# Varying a minibinder against a Chloroflexota 4VR protein

The target, a 4-vinyl reductase (4VR) domain-containing protein from Chloroflexota: MDAARVIEVIRQESVLIDRAGLVSLYGAVLRLAGLGVGGVLYQAGRQAGMQGARLLQERLGLQGEDLVEAARIAFEAAQWGEARWQREDATIRVEVTHSVLAEGLRPQRKPVCHPLAGYIAGFLEVALGRPVRVREIACAAVEGETCQFVTEAEG

The starting minibinder, 64 residues long: GLTKAEKAFFKDLRKFLESLAEAAKDDEGDEEKAEELFAAVDDIIEATANSNGEVFVRILPFPN

Predicted complex (target, then binder):
């Protein structure tokens, strides 16, 4: 699998958005919608992740484990943060440092990276061929230096 | 200025946020928060047109 080709496809099909402006906008969304918005943002992220994975399948012919590896590359190409992916049995754990959302929005009382969790879930659903749910179990916006996302069994 | 792709993205984003603001509507200062939200949309559009934005994967579904 050629990382440079993954990066190029993602860059061709995405738009460049001002980072500080995105953080400000997301903060405004959270203030307007409160705690109930997390599910909506997660689902929006899930749709984007599925779309990204399907794009890579169509353009580059990536499948299965190659597509899972491409998820890490795609995430970093989108400049959301620096990701480390670990697979432990049936669980995938994603650790993100320097998350755009978490660093920009700290301090928060609860995890805020809803569209990132969704993105990971949607991407992996396509790559693994089965439903995937992702939970953010630690968020650098709340405390610490990293955001941590884990896959959960879906039914 | 904005590219054609950026214009389309911000149109979809505004539409999504309009739906979100409507669903969140409750009579408790929601107008003020909605004004703040859409002011932030205008600010990000201006900043994107004029600055070194970060590469960003589209996270919203396309309307069809």
């Amino acid at each position: 699998m050629d990382a440079a080709r993954v990066i190029e496809v993602i860059r061709q099909e995405s738009v460049l958005i001002d980072r500080a402006g995105l953080v400000s906008l997301y903060g405004a969304v959270l203030r307007l919608a409160g705690l109930g918005v997390g599910g909506v943002l997660y689902q929006a992220g899930r749709q984007a992740g599925m779309q990204g994975a399907r794009l890579l399948q169509e353009r580059l012919g990536l499948q299965g484990e190659d597509l899972v590896e491409a998820a890490r590359i795609a995430f970093e190409a989108a400049q959301w943060g620096e990701a480390r992916w670990q697979r432990e049995d049936a669980t995938i754990r994603v650790e993100v440092t320097h998350s755009v959302l978490a660093e920009g929005l700290r301090p928060q009382r609860k995890p805020v990276c809803h569209p990132l969790a969704g993105y990971i879930a949607g991407f992996l659903e396509v790559a693994l061929g089965r439903p995937v749910r992702v939970r953010e179990i630690a968020c650098a916006a709340v405390e610490g230096e990293t955001c941590q996302f884990v896959t959960e069994a879906e039914g | 200025g904005l590219t054609k792709a950026e214009k389309a993205f911000f149109k979809d984003l505004r539409k999504f946020l309009e739906s979100l603001a409507e669903a969140a509507k409750d009579d408790e200062g929601d107008e003020e928060k909605a004004e703040e939200l859409f002011a932030a949309v205008d600010d990000i559009i201006e900043a994107t047109a004029n600055s070194n934005g970060e590469v960003f994967v589209r996270i919203l579904p396309f309307p069809n």

The site combines a target strand, S14 to D18, with helices bearing nonpolar residues such as L22, L25 and V40. The binder meets it with two helices, a strand and loops. All structures and binding changes here come from computer predictions, not laboratory measurements.

Each mutant is built on the best design so far and compared with it. Residues belong to the binder unless called the target's.

## 1. What does V41→Y do?

It brings a large predicted loss. V41, on the second helix, only grazes target L25. With the bigger tyrosine, the binder cannot be placed reliably, so there are no contacts to explain the drop.

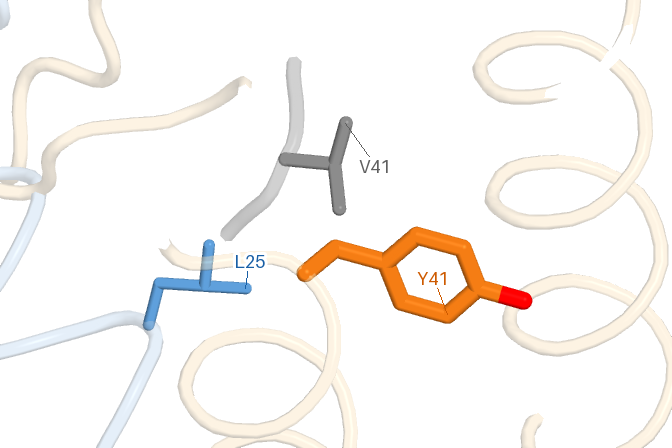
V41→Y overlaid on the earlier pose near target L25, with the old side chain gray, the new one orange and the target blue. Throughout, dashed lines are the polar contacts of just the one model drawn; only those that persist from model to model count as bonds in the text.

## 2. How does L13→S/A47→Y fare?

This mutant ranks far lower. Originally, L13 on the first helix brushes target L25, and A47 on the second rests against target D18. The new pose is uncertain. Serine may remove nonpolar support, or tyrosine may crowd a small space.

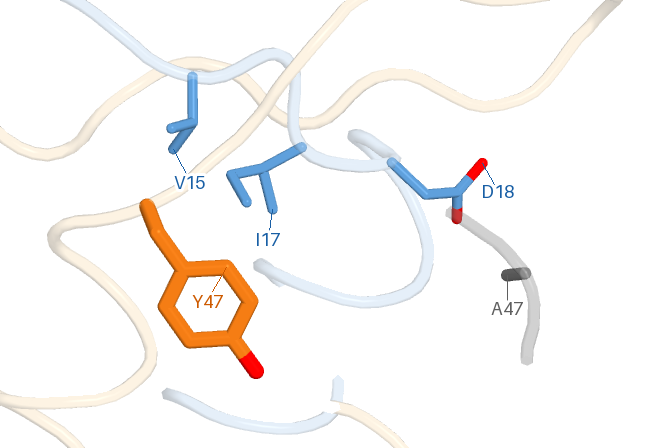
A47→Y overlaid on the earlier pose, with target V15, I17 and D18.

## 3. What comes of A21→M/V41→S?

Predicted binding falls sharply. A21, on the first helix, and V41 make only glancing contact with target L32 and L25, respectively. No dependable pose emerges for the mutant, leaving the cause open.

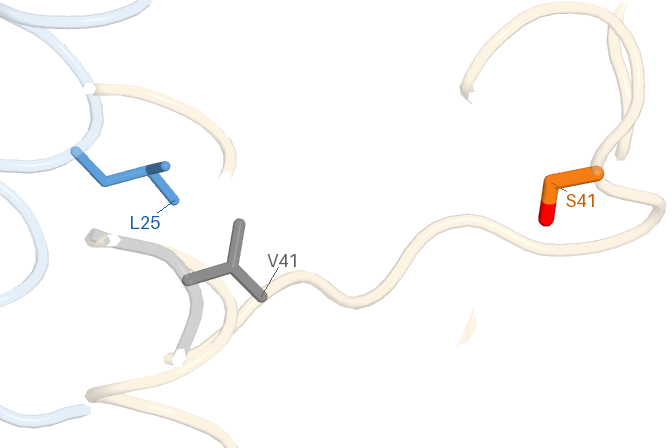
V41→S overlaid on the earlier pose, beside target L25.

## 4. Where does F16→V/K33→W rank?

It ranks lower. F16 reaches from the first helix to target V40 and A44, whereas valine finds no lasting contact. On the second helix, tryptophan lies against target L32 as K33 did. Losing the ring at 16 seems the likelier cause, despite contacts gained elsewhere.

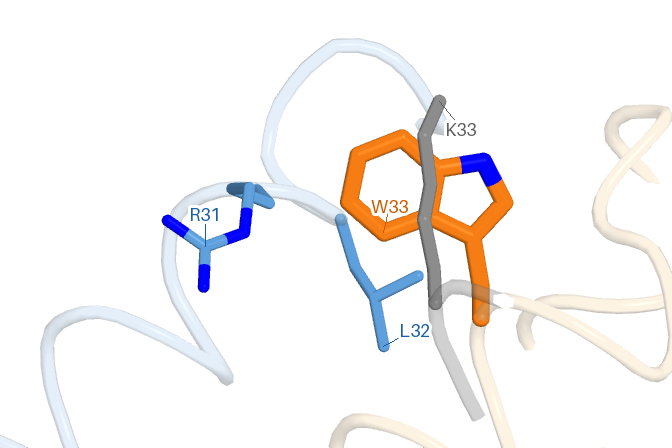
K33→W with target R31 and L32.

## 5. What happens with E6→F/T48→R?

The predicted loss is large. E6, early in the first helix, touches target V15, and T48 on the second hydrogen-bonds to the backbone of target D18. Bulkier side chains might disturb this fit along the target strand, but the mutant's placement is too uncertain to tell.

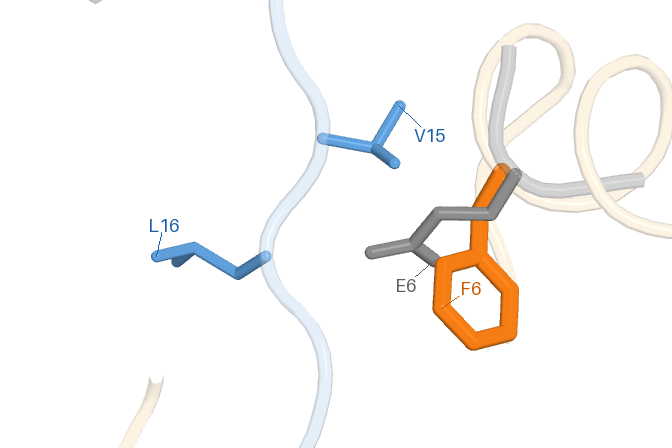
E6→F with target V15 and L16.

## 6. How does L37→F/L60→K compare?

It ranks far lower. L37 on the second helix sits against target A28 and V29, while L60 on the strand skims target Q51. With no trustworthy pose, crowding by the ring and a misplaced charge are both possible explanations.

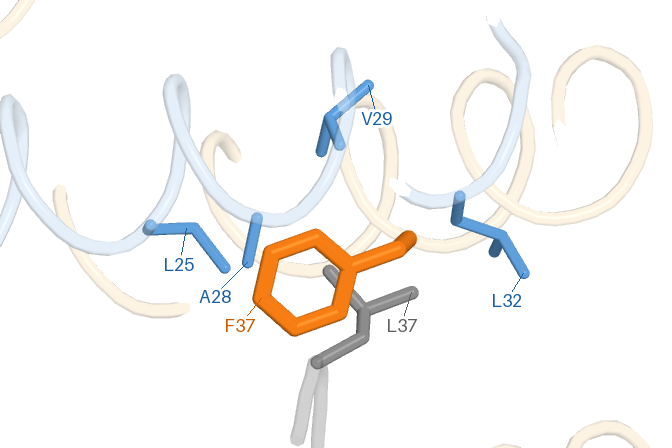
L37→F overlaid on the earlier pose, with target L25, A28, V29 and L32.

## 7. What does P61→Y/F62→R do?

It gives a large predicted gain and becomes the best design so far. In the loop after the strand, P61 lay against target Q47 and F62 hardly reached target Q51. Now Y61 covers target V15 and forms a backbone-to-backbone hydrogen bond with target E13. R62 makes salt bridges to target E13 and E58 and leans on target L55.

Unlike proline, tyrosine has a backbone NH, which may help it pair with the target. Arginine suits its acidic neighbors, although the positive target R59 is also close. Neither replacement is tested alone, so the credit belongs to the pair.

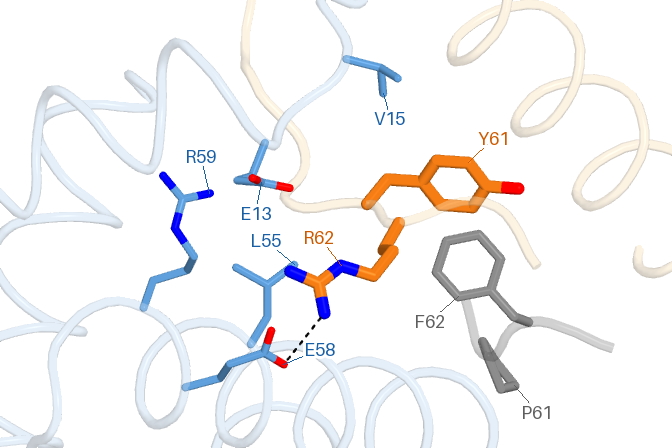
P61→Y/F62→R with target E13, V15, L55, E58 and R59, the old binder overlaid on the new pose.

## 8. How does L13→M/V41→K fare?

The result is a large predicted loss. Both original side chains sit at the fringe of target L25. A charge may be unwelcome near that nonpolar surface, but without a reliable pose this is conjecture.

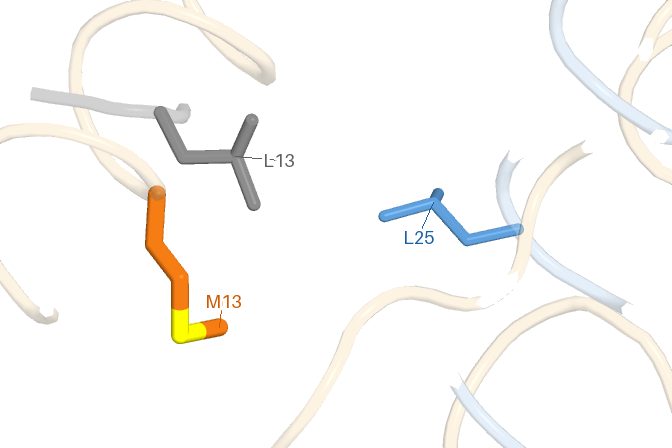
L13→M overlaid on the earlier pose, beside target L25.

## 9. What comes of E6→Q?

This mutant ranks far lower. E6 rests on target V15, and glutamine keeps its size while removing its charge. The binder's placement becomes uncertain, which the old contact does not explain.

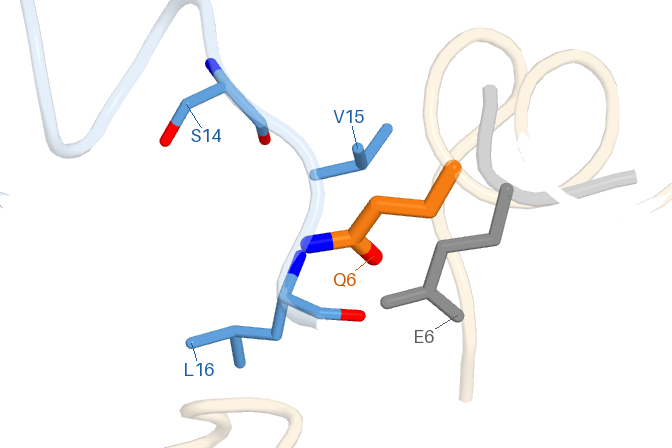
E6→Q overlaid on the earlier pose, with target S14, V15 and L16.

## 10. Where does E36→Y/Y61→L rank?

It falls far below the best design so far. E36, on the second helix, only grazes target R31 at this stage, while tyrosine hydrogen-bonds to it and touches target A28. L61 keeps the backbone bond to target E13 and the contact with target V15.

The trouble may lie elsewhere: R62 loses its salt bridge to target E58, F16 leaves target L41, and L60 leaves target L56.

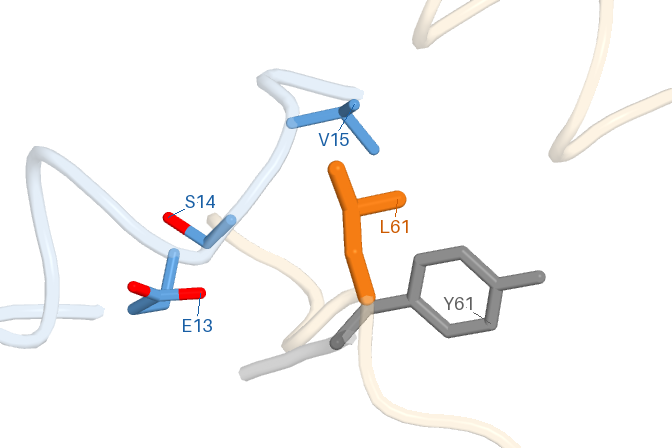
Y61→L with target E13, S14 and V15.

## 11. What happens with I44→L?

It ranks higher and is carried forward. On the second helix, both side chains nestle against target I17, G21 and L22, but leucine trades target L25 for target D18. V41 now meets target L25, while L20 lets go of target V37. The isomers are similarly nonpolar, so leucine's branch point, farther from the backbone, may better suit the site or the helix.

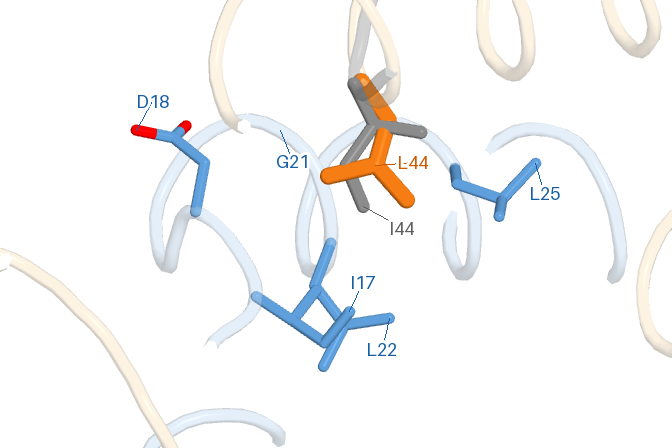
I44→L with target I17, D18, G21, L22 and L25.

## 12. How does V55→G/F56→V compare?

The pair yields a predicted gain, and both replacements stay. Where the loop enters the strand, G55 gives up packing against target R19, and V56 drops target D18 while holding target L16 and I17. Both keep their backbone hydrogen bonds to target R19. Smaller side chains may let this pairing settle more comfortably.

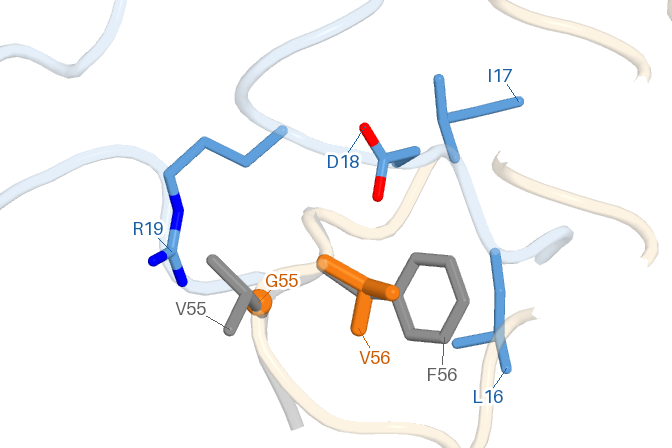
V55→G/F56→V with target L16, I17, D18 and R19.

## 13. What does E36→D/R58→L do?

Predicted binding is essentially unchanged, and the mutant is set aside. The shorter aspartate loses the salt bridge that E36 now makes with target R31. On the strand, leucine loses arginine's hydrogen bond to target S14 but retains its packing and its backbone bonds to target A78 and W80, which may matter more.

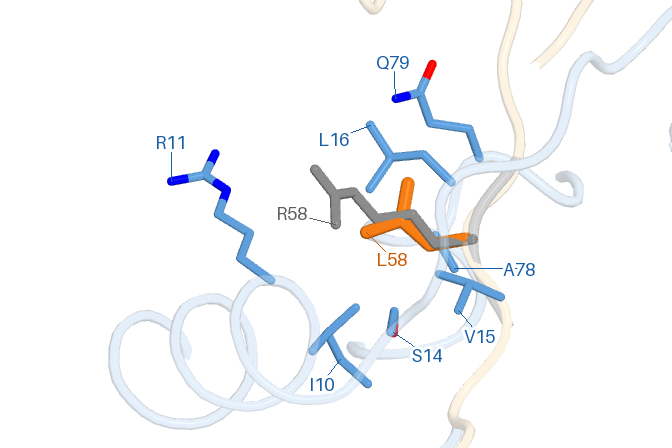
R58→L amid target I10, S14, L16 and A78.

## 14. How does F16→W fare?

It ranks about level, so F16 stays. Tryptophan still covers target V40 and A44, though it loses target L41. Either aromatic ring appears able to reach this nonpolar patch, which valine could not.

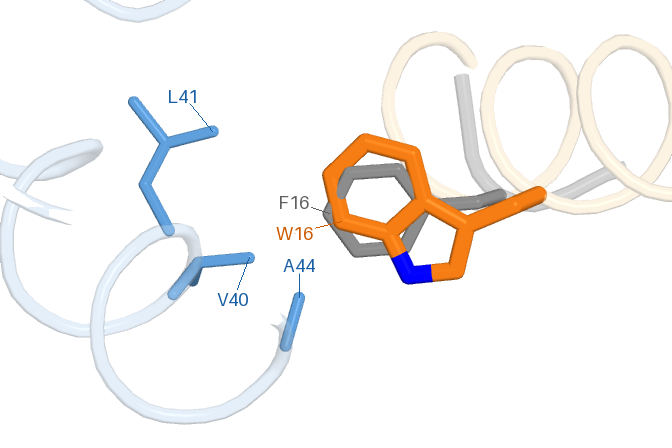
F16→W with target V40, L41 and A44.

## 15. What comes of I45→V?

The ranking hardly moves, and I45 remains. Neither side chain at this second-helix position touches the target consistently, which probably explains why losing a carbon matters little.

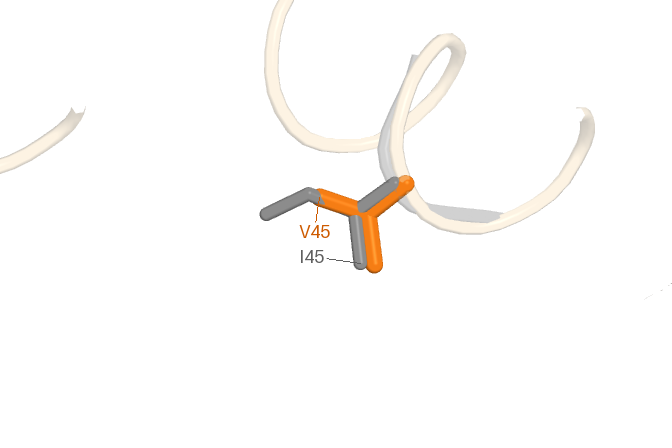
I45→V, with no target residue near enough to draw.

## 16. Where does A24→L/L60→N rank?

It ranks lower. On the first helix, position 24 shifts its contact from target L32 to target A33. L60 was lodged among target I10, E13, G52 and L56, whereas asparagine only skims the surface. A polar amide probably fills this largely nonpolar spot poorly, though L24 may contribute.

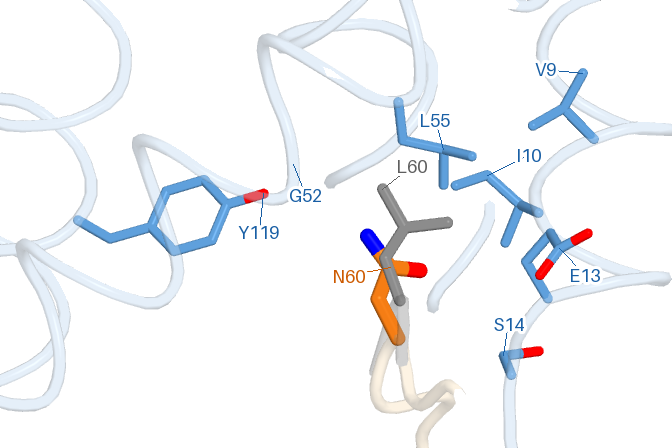
L60→N amid target I10, E13, S14, G52 and Y119.

## 17. What happens with V41→Y/G55→D?

The ranking holds steady, and neither replacement is kept. D55 retains the backbone bond to target R19 and adds a salt bridge, while Y41 touches target L25 more lightly than valine. V41→Y alone was very costly in the starting design, so the salt bridge may compensate, or the improved interface may be more forgiving.

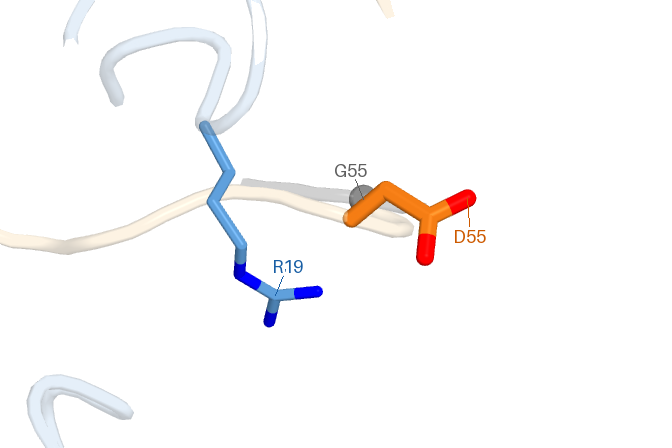
G55→D beside target R19.

## 18. How does D30→E/R58→L compare?

It brings a predicted loss. Either acid at 30, on the second helix, merely brushes target L32. L58 again keeps its backbone bonds and loses the hydrogen bond to target S14, but this time R62 also loses its salt bridge to target E13. That may explain the difference from mutant 13.

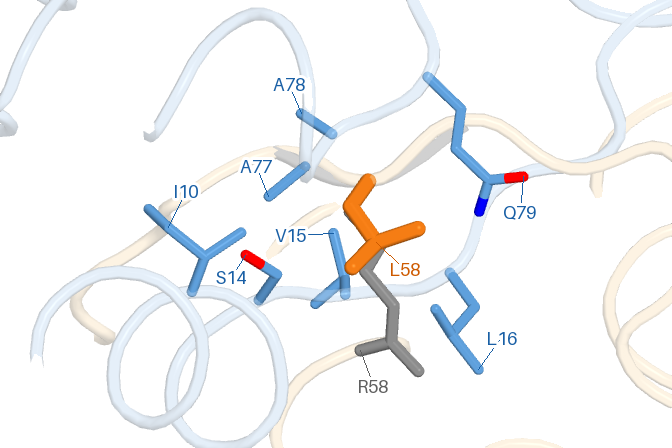
R58→L with target I10, S14, L16, A78 and Q79.

## 19. What does E6→Q/R58→Y do?

It ranks about the same and is not adopted. Like E6, Q6 touches target V15 and hydrogen-bonds to the backbone of target L16. Y58 keeps the backbone bonds, loses the hydrogen bond to target S14, and adds packing against target R11 and Q79. The earlier cost of E6→Q thus seems to depend on the surrounding sequence.

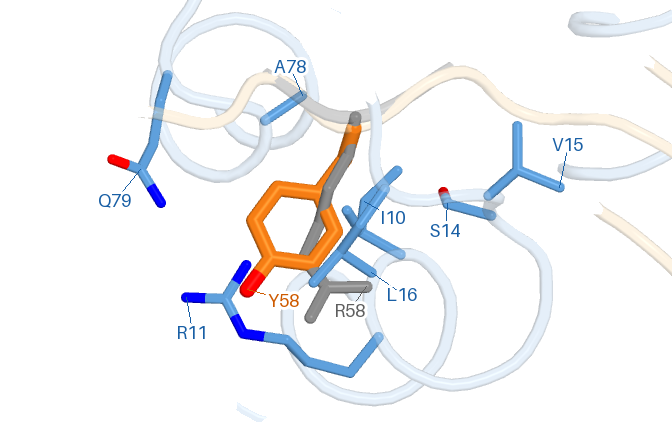
R58→Y with target I10, R11, S14, L16, A78 and Q79.

## What does this target want from a binder?

The best design overall is mutant 12, which carries I44→L/V55→G/F56→V/P61→Y/F62→R and ranks far higher than the start.

Its sequence: GLTKAEKAFFKDLRKFLESLAEAAKDDEGDEEKAEELFAAVDDLIEATANSNGEGVVRILYRPN

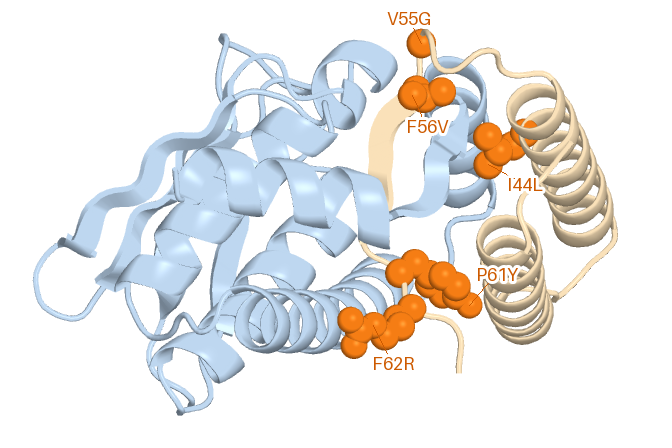
The final complex, with the target pale blue, the binder pale orange and the side chains that differ from the start as orange spheres.

The predictions favor a binder strand paired along the target's own, with G55, V57, I59 and Y61 bonding backbone to backbone with target R19, I17, V15 and E13. They favor compact residues at 55 and 56, leucine at 60, and tyrosine at 61 together with an arginine at 62 that reaches target E13 and E58. Position 58 keeps its backbone bonds with different side chains, though no mutant there ranks higher.

On the helices, the modelled interface rests on nonpolar side chains: F9 and F10 on target I17, an aromatic ring at 16 over target V40 and A44, L37 on target A28 and V29, and leucine in preference to isoleucine at 44.

The predictions argue against shrinking 16 or making 60 polar, and suggest caution with replacing L13 or adding bulk at 37, 47 or 48, though all of this evidence comes from paired replacements. E6 and V41 are safest left alone, since the same replacements there accompany a large predicted loss in one setting and no change in another.